Designing a Minibinder for an HNH Endonuclease

The target is an HNH endonuclease from Gammaproteobacteria, or possibly one domain of it.

Target sequence: MFNVVRTYPEPPSIAKNEYNKDDVLKKLRPMFFDKCYLCERDDIQDVEVEHFIPHIKNTALKYNWENLYYSCSRCNGIKSSTHINLLDCANRFYDVGAMVKCLMPSTPDGDVEVSATSATPCIQTANTVTLLEACYNLDNTALREISRETLMEDMWDHYTELLNARQVLRKKRSGHTEKKNAKEIIEVMLDVEYPFSIFWRYYYLNDSFLVQHYPQLRVGF

The binder is a 65-residue miniprotein.

Starting sequence: MDFFENLTEKERKIYEEVAKALHAVFGKNHRHFFHHHHHHHYPYDFYPRSFRSLLKHLFRRRLAE

The predicted pose of the binder on its target:
Amino acid sequence: MFNVVRTYPEPPSIAKNEYNKDDVLKKLRPMFFDKCYLCERDDIQDVEVEHFIPHIKNTALKYNWENLYYSCSRCNGIKSSTHINLLDCANRFYDVGAMVKCLMPSTPDGDVEVSATSATPCIQTANTVTLLEACYNLDNTALREISRETLMEDMWDHYTELLNARQVLRKKRSGHTEKKNAKEIIEVMLDVEYPFSIFWRYYYLNDSFLVQHYPQLRVGF
Amino acid sequence: MDFFENLTEKERKIYEEVAKALHAVFGKNHRHFFHHHHHHHYPYDFYPRSFRSLLKHLFRRRLAE
């Protein structure tokens, strides 16, 4: 999960009481860096317009530009109308990435670890932790969404890239150019625009080698 | 392959430099990213999904410089 800045004007379809239209998705895509606002998976073929507050026959919520978010079908299905009162990633008054901690499991078959960073989280943070834990760790709920297995494979492939670049920085035998390239790779992965960036940011914060020897990698988080 | 279609000469050079940098970091240790190919000049859709994300983000970063 990551913060976004909503852009204006709203797409023309919203004024026509339409939301599941190409102009809406084309407006949302750059706002959300072409990734699901919940799981952060990029290059989504199954992208959906998600209602942050469930509209439940409420026309004002259904066609409210500020209530429309960029999601994959898996996360939209898991959230449904069941998960409410969440952290709003479009709210400029708090940093969602500093309020929720996400860690890769210690083994490939393990569950993603999601927790609040505060010992006394607000209700929105607690509810968001519950939703994100479900988004990463629940088994398949529908035939047309990506599986938990497919999501975890994508996440582990990115994690392998991070670990390999980090290994290059640690090795004495790595050349100057090789270390420069590995550092740049990690910088890119720590950018908020990069898929699953919250995981790589918390990896960095927990890696004493990177924190001690590459403090300059911590930019904007 | 829409992201890297119709590159200018400058953009193509940046793509080749980024691909070369990634091959230098990953090519020695991980066959999974480079399958049966030893060329430093592959189309974008050839690469694994996670590697394509690295290419795209590194390219954008260097292009903005």

The target's site spans two helical stretches, D154 to V168 and T177 to M189, and two loops, R41 to D43 and E193 to P195. It mixes many acidic side chains with a nonpolar patch of I185, V188, M189 and Y194. The binder meets it with helices 1 and 3.

All structures and binding changes here are predicted, not measured. Each design is compared with the template, the best design so far. Substitutions always refer to the binder, and residues numbered above 65 to the target.

Is A21T bad news for predicted binding?

Result: No, the prediction is neutral. Alanine and threonine both rest against the target's N181, so this helix 1 position seems to accept a slightly larger side chain without benefiting.

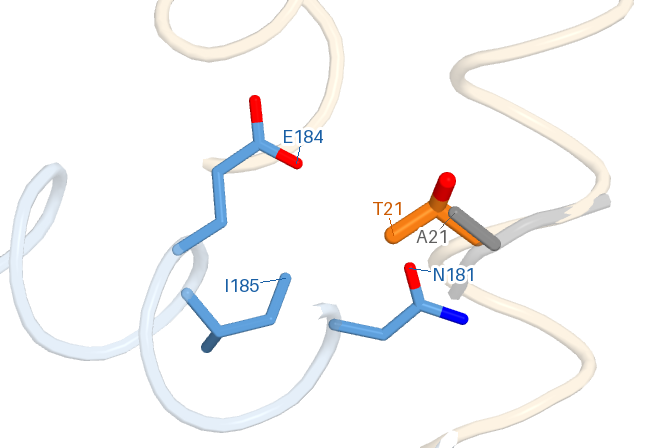
A21T near the target's N181, E184 and I185, with the old side chain gray, the new one orange and target residues blue. Here and below, any dashes link polar atoms that lie close in one sampled model; the text goes by what most predictions agree on, which may be fewer bonds.

Is the S50G+L54V+R61Q variant a stronger predicted binder than the template?

Result: No, it is predicted to be far weaker. All three positions lie in helix 3. Glycine gives up serine's hydrogen bond to E161 and its packing against D157 and H158. Valine keeps the nonpolar contacts but no longer reaches E161, and glutamine loses the salt bridges to E184 and E187. Glycine may also loosen the helix, though the causes cannot be separated here.

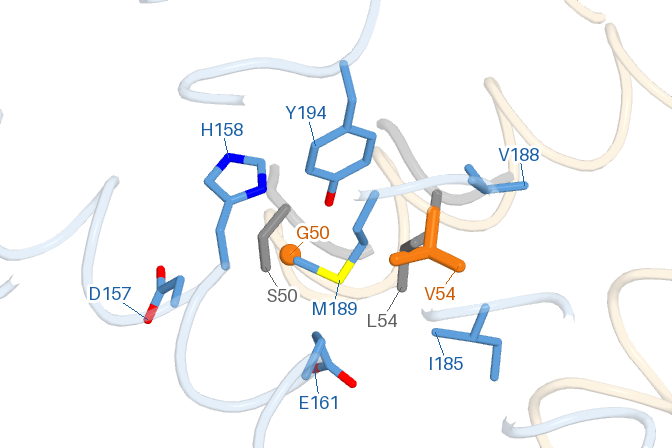
L54V and S50G with the target's D157, H158, E161, I185, M189 and Y194.

What is the expected outcome of R61Q alone?

Result: Binding is likely comparable to the template's. Glutamine only grazes E184 and E187, so arginine's salt bridges appear dispensable. The previous loss therefore probably involves S50G, L54V or both.

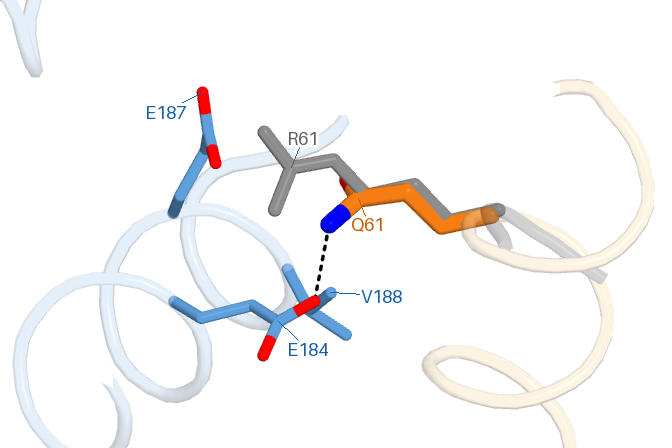
R61Q beside the target's E184, E187 and V188.

What happens to binding with R49K+H57F+R61K?

Result: Predicted binding stays put. In helix 3, K49 preserves the salt bridges to the target's D42 and D154, F57 lies against V188, E193 and Y194 as histidine does, and K61 still pairs with E184. Keeping each charge or ring plausibly keeps its function.

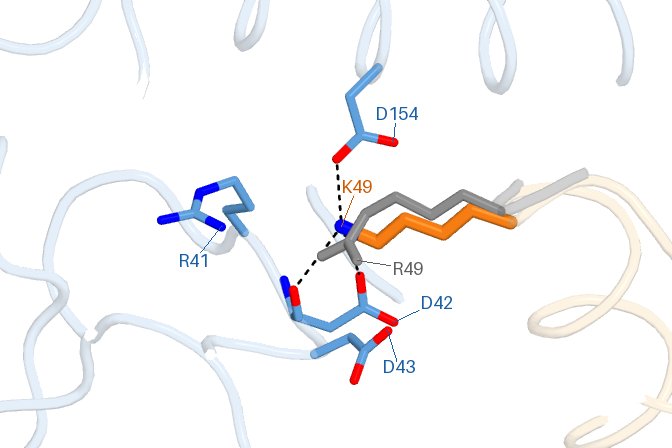
R49K among the target's R41, D42, D43 and D154.

Does A21Q strengthen the binder's modelled hold on the target?

Result: No, predicted binding stays roughly where it is. Glutamine retains the contact with N181 and adds hydrogen bonds to its backbone and to E184. Exposed hydrogen bonds compete with water, which may explain the lack of gain.

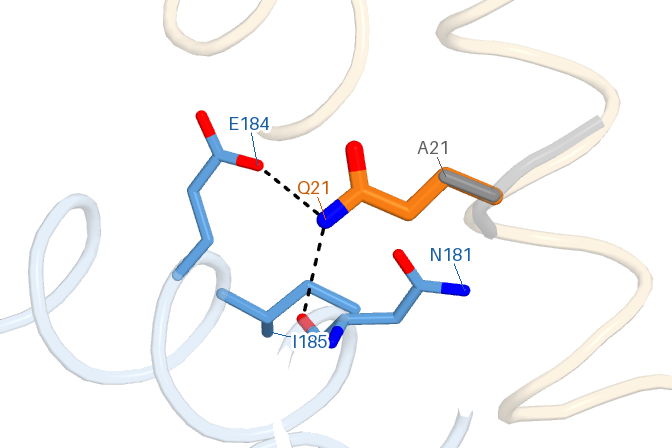
A21Q with the target's N181, E184 and I185.

Does F26D make this a weaker predicted binder?

Result: Not weaker, just equivalent in the model. The helix 1 phenylalanine lies against E161, N164 and I185. Aspartate loses that packing and puts a negative charge near E161, which also loses its hydrogen bonds to the binder's S50 and F51. Despite small gains elsewhere, the contacts do not explain this tolerance.

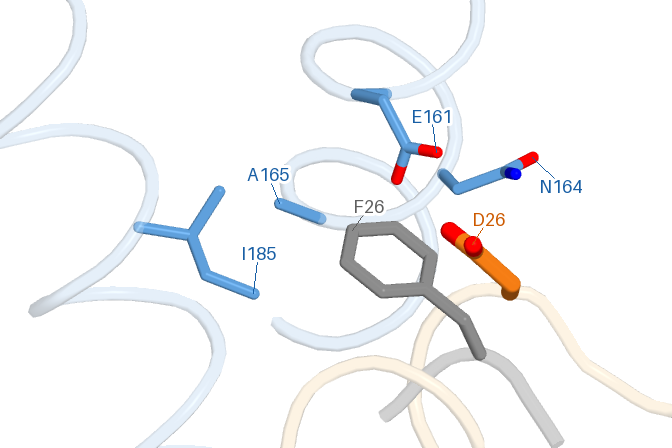
F26D near the target's E161, N164, A165 and I185.

Is K28R+R49V+R62I bad news for predicted binding?

Result: Yes, modelled binding suffers. R28 in helix 1 gains a salt bridge to E178. However, V49 trades salt bridges with the target's D42 and D154 for contacts with D154 and D157, and I62 in helix 3 loses the bridge to E184. Removing two positive charges from an acidic interface probably outweighs the gain.

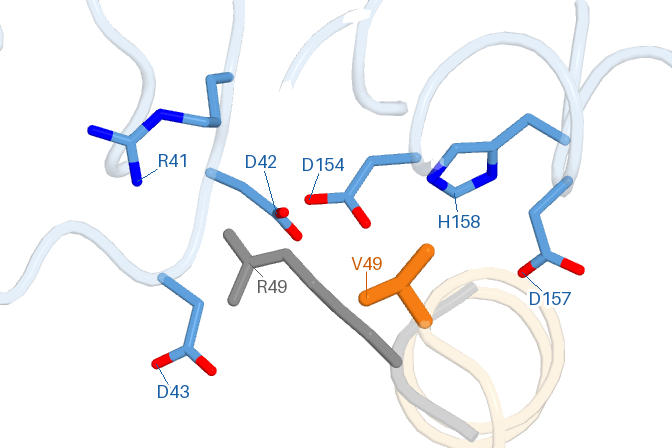
R49V with the target's R41, D42, D43, D154, D157 and H158.

Is L22F+L54H+K56N a stronger predicted binder than the template?

Result: No, it is expected to be much weaker. F22 in helix 1 loses leucine's contact with I185, and N56 in helix 3 loses the salt bridge to the target's D42. H54 hydrogen-bonds to E161 and Y194 but also leaves I185. Poorer coverage of the nonpolar patch may contribute, though no single substitution can be blamed.

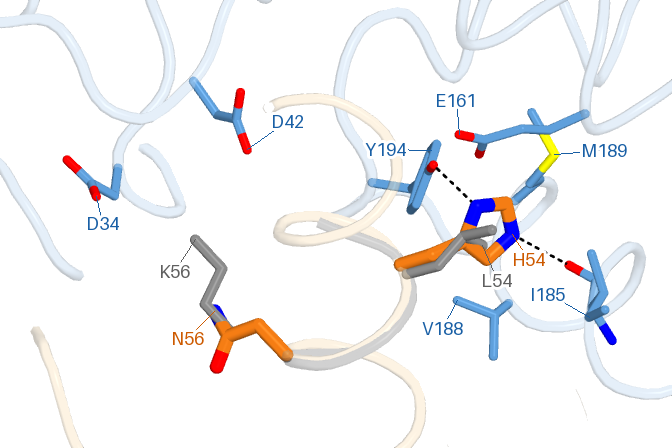
L54H and K56N with the target's D42, E161, I185, M189 and Y194.

How is A24N expected to compare with the template?

Result: Binding is likely improved. Alanine in helix 1 hardly reaches E178 or N181, whereas asparagine packs against E178 and hydrogen-bonds to N181. Its short amide seems to fit this polar gap. The A24N design becomes the template.

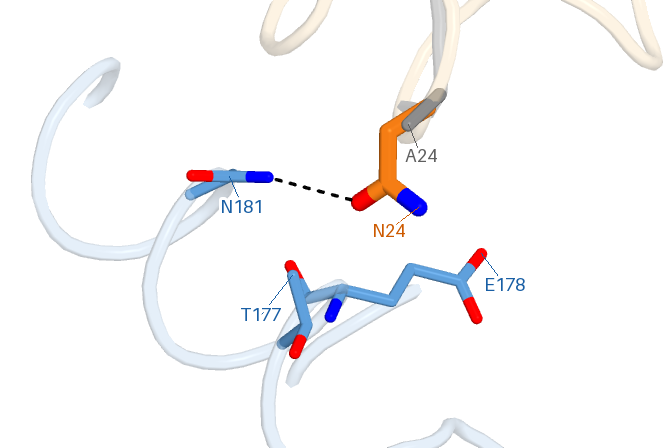
A24N beside the target's T177, E178 and N181.

What happens to binding if N24Q+V25N+F51M is introduced?

Result: Predicted binding decreases. The longer Q24 loses asparagine's contacts with E178 and N181. Its polar neighbor N25 keeps only I185 of valine's partners, losing N181 and A182, while M51 in helix 3 nearly lets go of E161. Each fits less closely, so the cost may be shared.

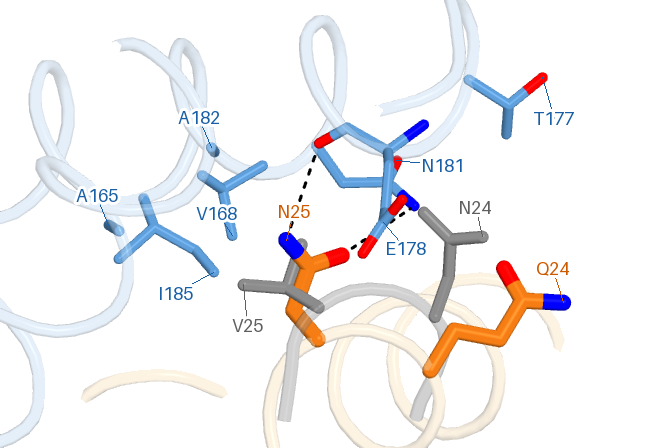
V25N and N24Q near the target's T177, E178, N181, A182 and I185.

Does S50V+K56R+R61K strengthen the modelled hold on the target?

Result: Yes, it strengthens predicted binding. V50 replaces serine's hydrogen bond with packing against E161, while still touching D157 and H158. R56 forms a salt bridge with the target's D42, which lysine only brushes in this template. K61 pairs with E184 as well as E187 and touches V188. In helix 1, V25 and F26 gain contact with A165. Credit belongs to the group, and all three join A24N in the new template.

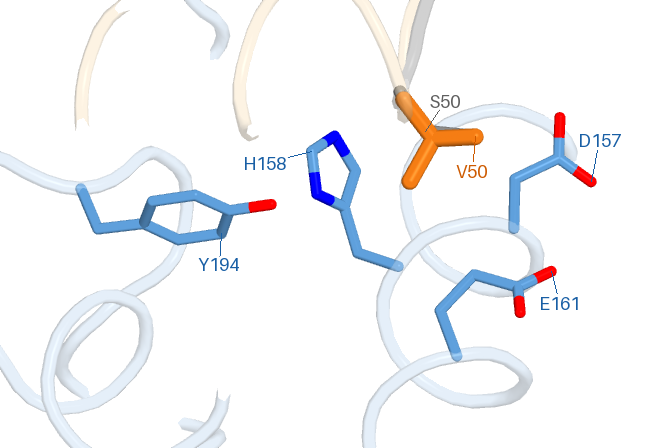
S50V against the target's D157, H158, E161 and Y194.

Does N29R make the predicted binding weaker?

Result: Not weaker, but equivalent in the model. In helix 1, arginine keeps the contact with N164 and adds a hydrogen bond to it, but approaches the positive K171. The two effects may cancel.

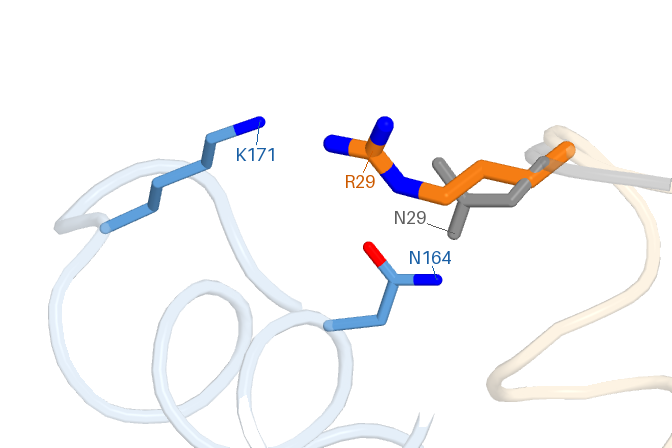
N29R with the target's N164 and K171.

Is H39E bad news for predicted binding?

Result: No, it is neutral in the model. Neither side chain at this binder loop position makes lasting contact with the target, so the new charge probably goes unfelt.

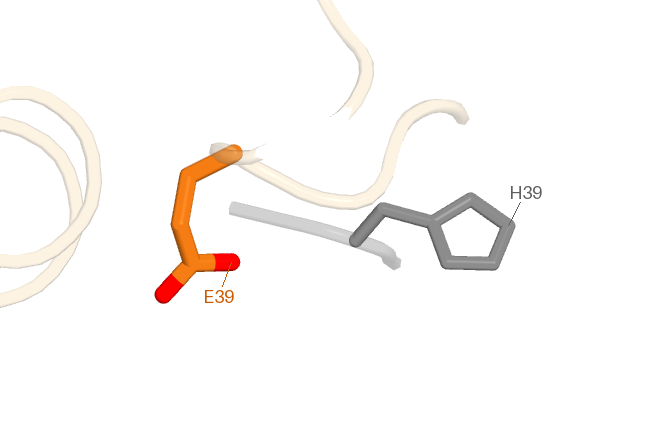
H39E, with the old binder laid onto the new pose and no target residue close enough to draw.

Is the R60K variant a stronger predicted binder than the template?

Result: No, the two are predicted to be equivalent. Arginine at this helix 3 position has no stable target partner, while lysine pairs with E193. That peripheral salt bridge seems to add little.

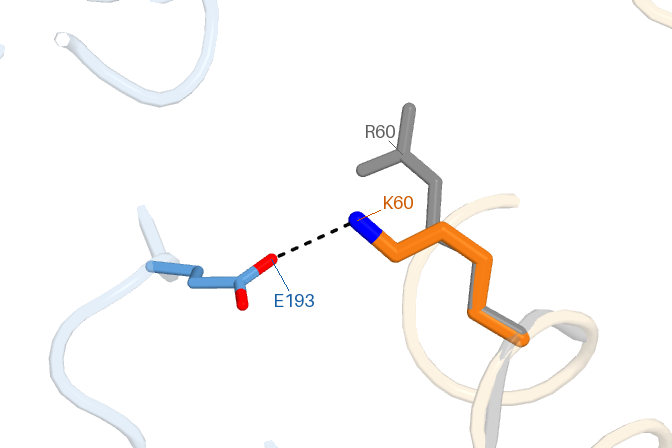
R60K and the target's E193.

What binding outcome is expected from R62K?

Result: It is likely comparable to the template. Lysine keeps arginine's salt bridge to E184, although the binder's L58 and K61 stop packing against that residue. Either positive side chain appears to serve.

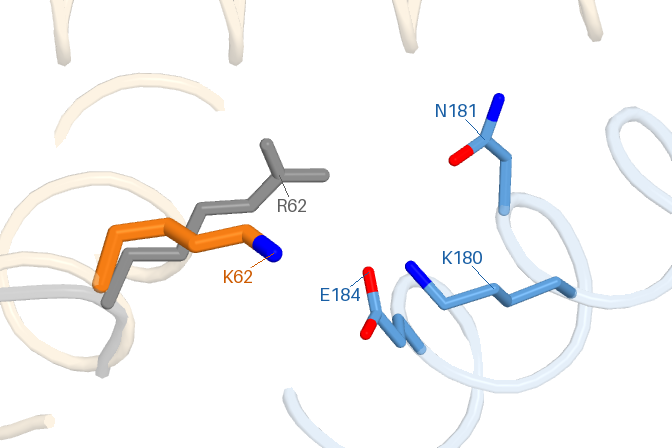
R62K near the target's K180, N181 and E184.

What happens to binding with R62S?

Result: Predicted binding decreases sharply. Short, uncharged serine loses the E184 salt bridge, and helix 1 sheds contacts with I185, A165 and N164. Alongside R62K and the design containing R62I, this suggests that position 62 needs a long, positive side chain.

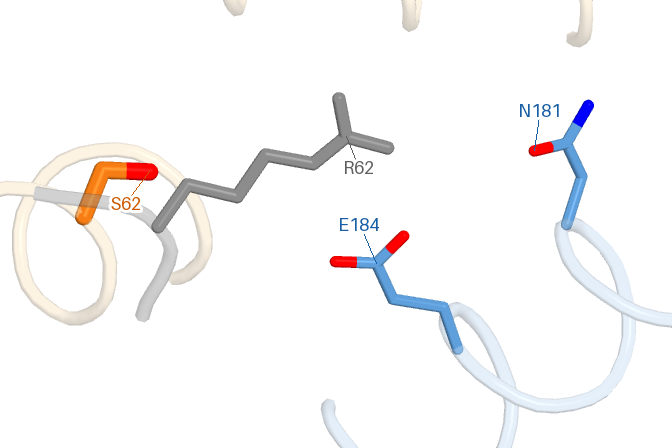
R62S with the target's N181 and E184.

Does H57A+K61E+R62Y strengthen the modelled hold on the target?

Result: No, predicted binding gets far weaker. The variant cannot be placed reliably on the target, so its contacts are unknown. It removes the ring that covers V188, E193 and Y194, reverses the charge that faces E184 and E187, and drops the positive charge at 62. Lost packing and repulsion are plausible causes.

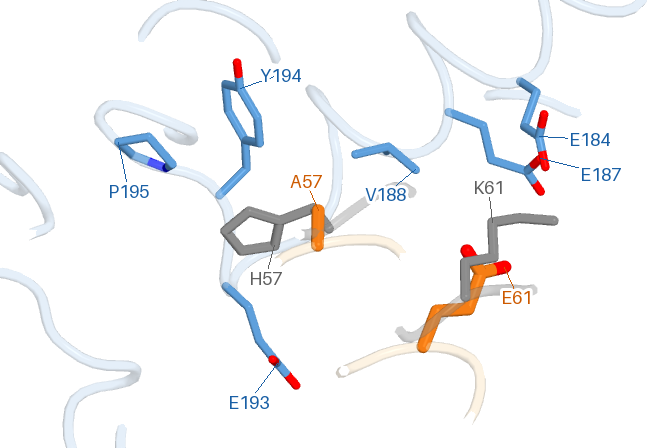
H57A and K61E laid onto the earlier design's pose, near the target's E184, E187, V188, E193 and Y194.

Does F26H+S53M+L54I make this a weaker predicted binder?

Result: Yes, it is weaker in the model. H26 exchanges broad packing for a hydrogen bond to E161. M53 in helix 3 gains contact with H158 but loses serine's hydrogen bond to the target's D42. I54 gains E161 and I185 but leaves M189. Since F26D is tolerated, positions 53 and 54 are the likelier causes, though neither is tested alone.

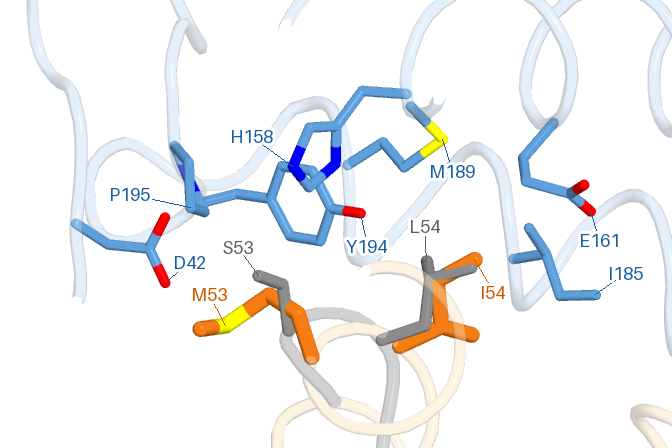
S53M and L54I with the target's D42, H158, E161, I185, M189 and Y194.

The best design overall carries A24N+S50V+K56R+R61K. It is predicted to bind better than the starting design, and its interface is modelled with confidence.

Final sequence: MDFFENLTEKERKIYEEVAKALHNVFGKNHRHFFHHHHHHHYPYDFYPRVFRSLLRHLFRKRLAE

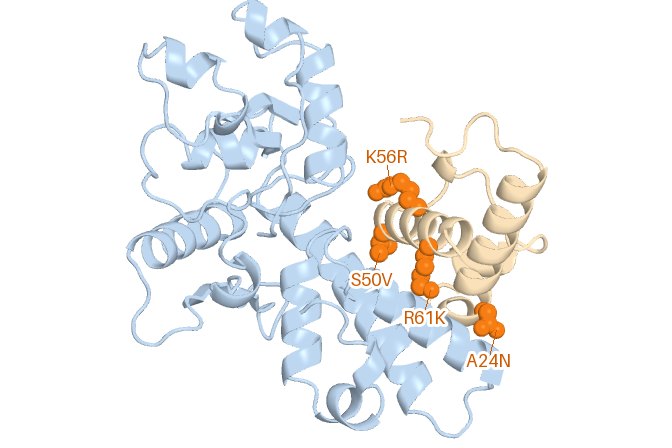
The final complex, with the target pale blue, the binder pale orange and side chains that differ from the start as orange spheres.

For this target, the predictions favor a helix 3 that covers the nonpolar patch and offers positive charges to the surrounding acids. The clearest preference is arginine or lysine at binder position 62, facing E184. Evidence from combined substitutions also favors positive side chains at 49 and 56 toward the target's D42, valine at 50 against D157, H158 and E161, leucine at 54 against M189 and Y194, and a ring at 57 over V188 and Y194. The best design has lysine at 61, although losing a positive charge there is tolerated.

In helix 1, the predictions favor asparagine at 24 to meet E178 and N181 and, less certainly, L22 and V25 against I185. The substitutions tried alone at 21, 26, 29, 39 and 60 make little predicted difference. Above all, the predictions argue against removing the charge at 62. More tentatively, they discourage glycine at 50, replacing L54, and an acid at 61.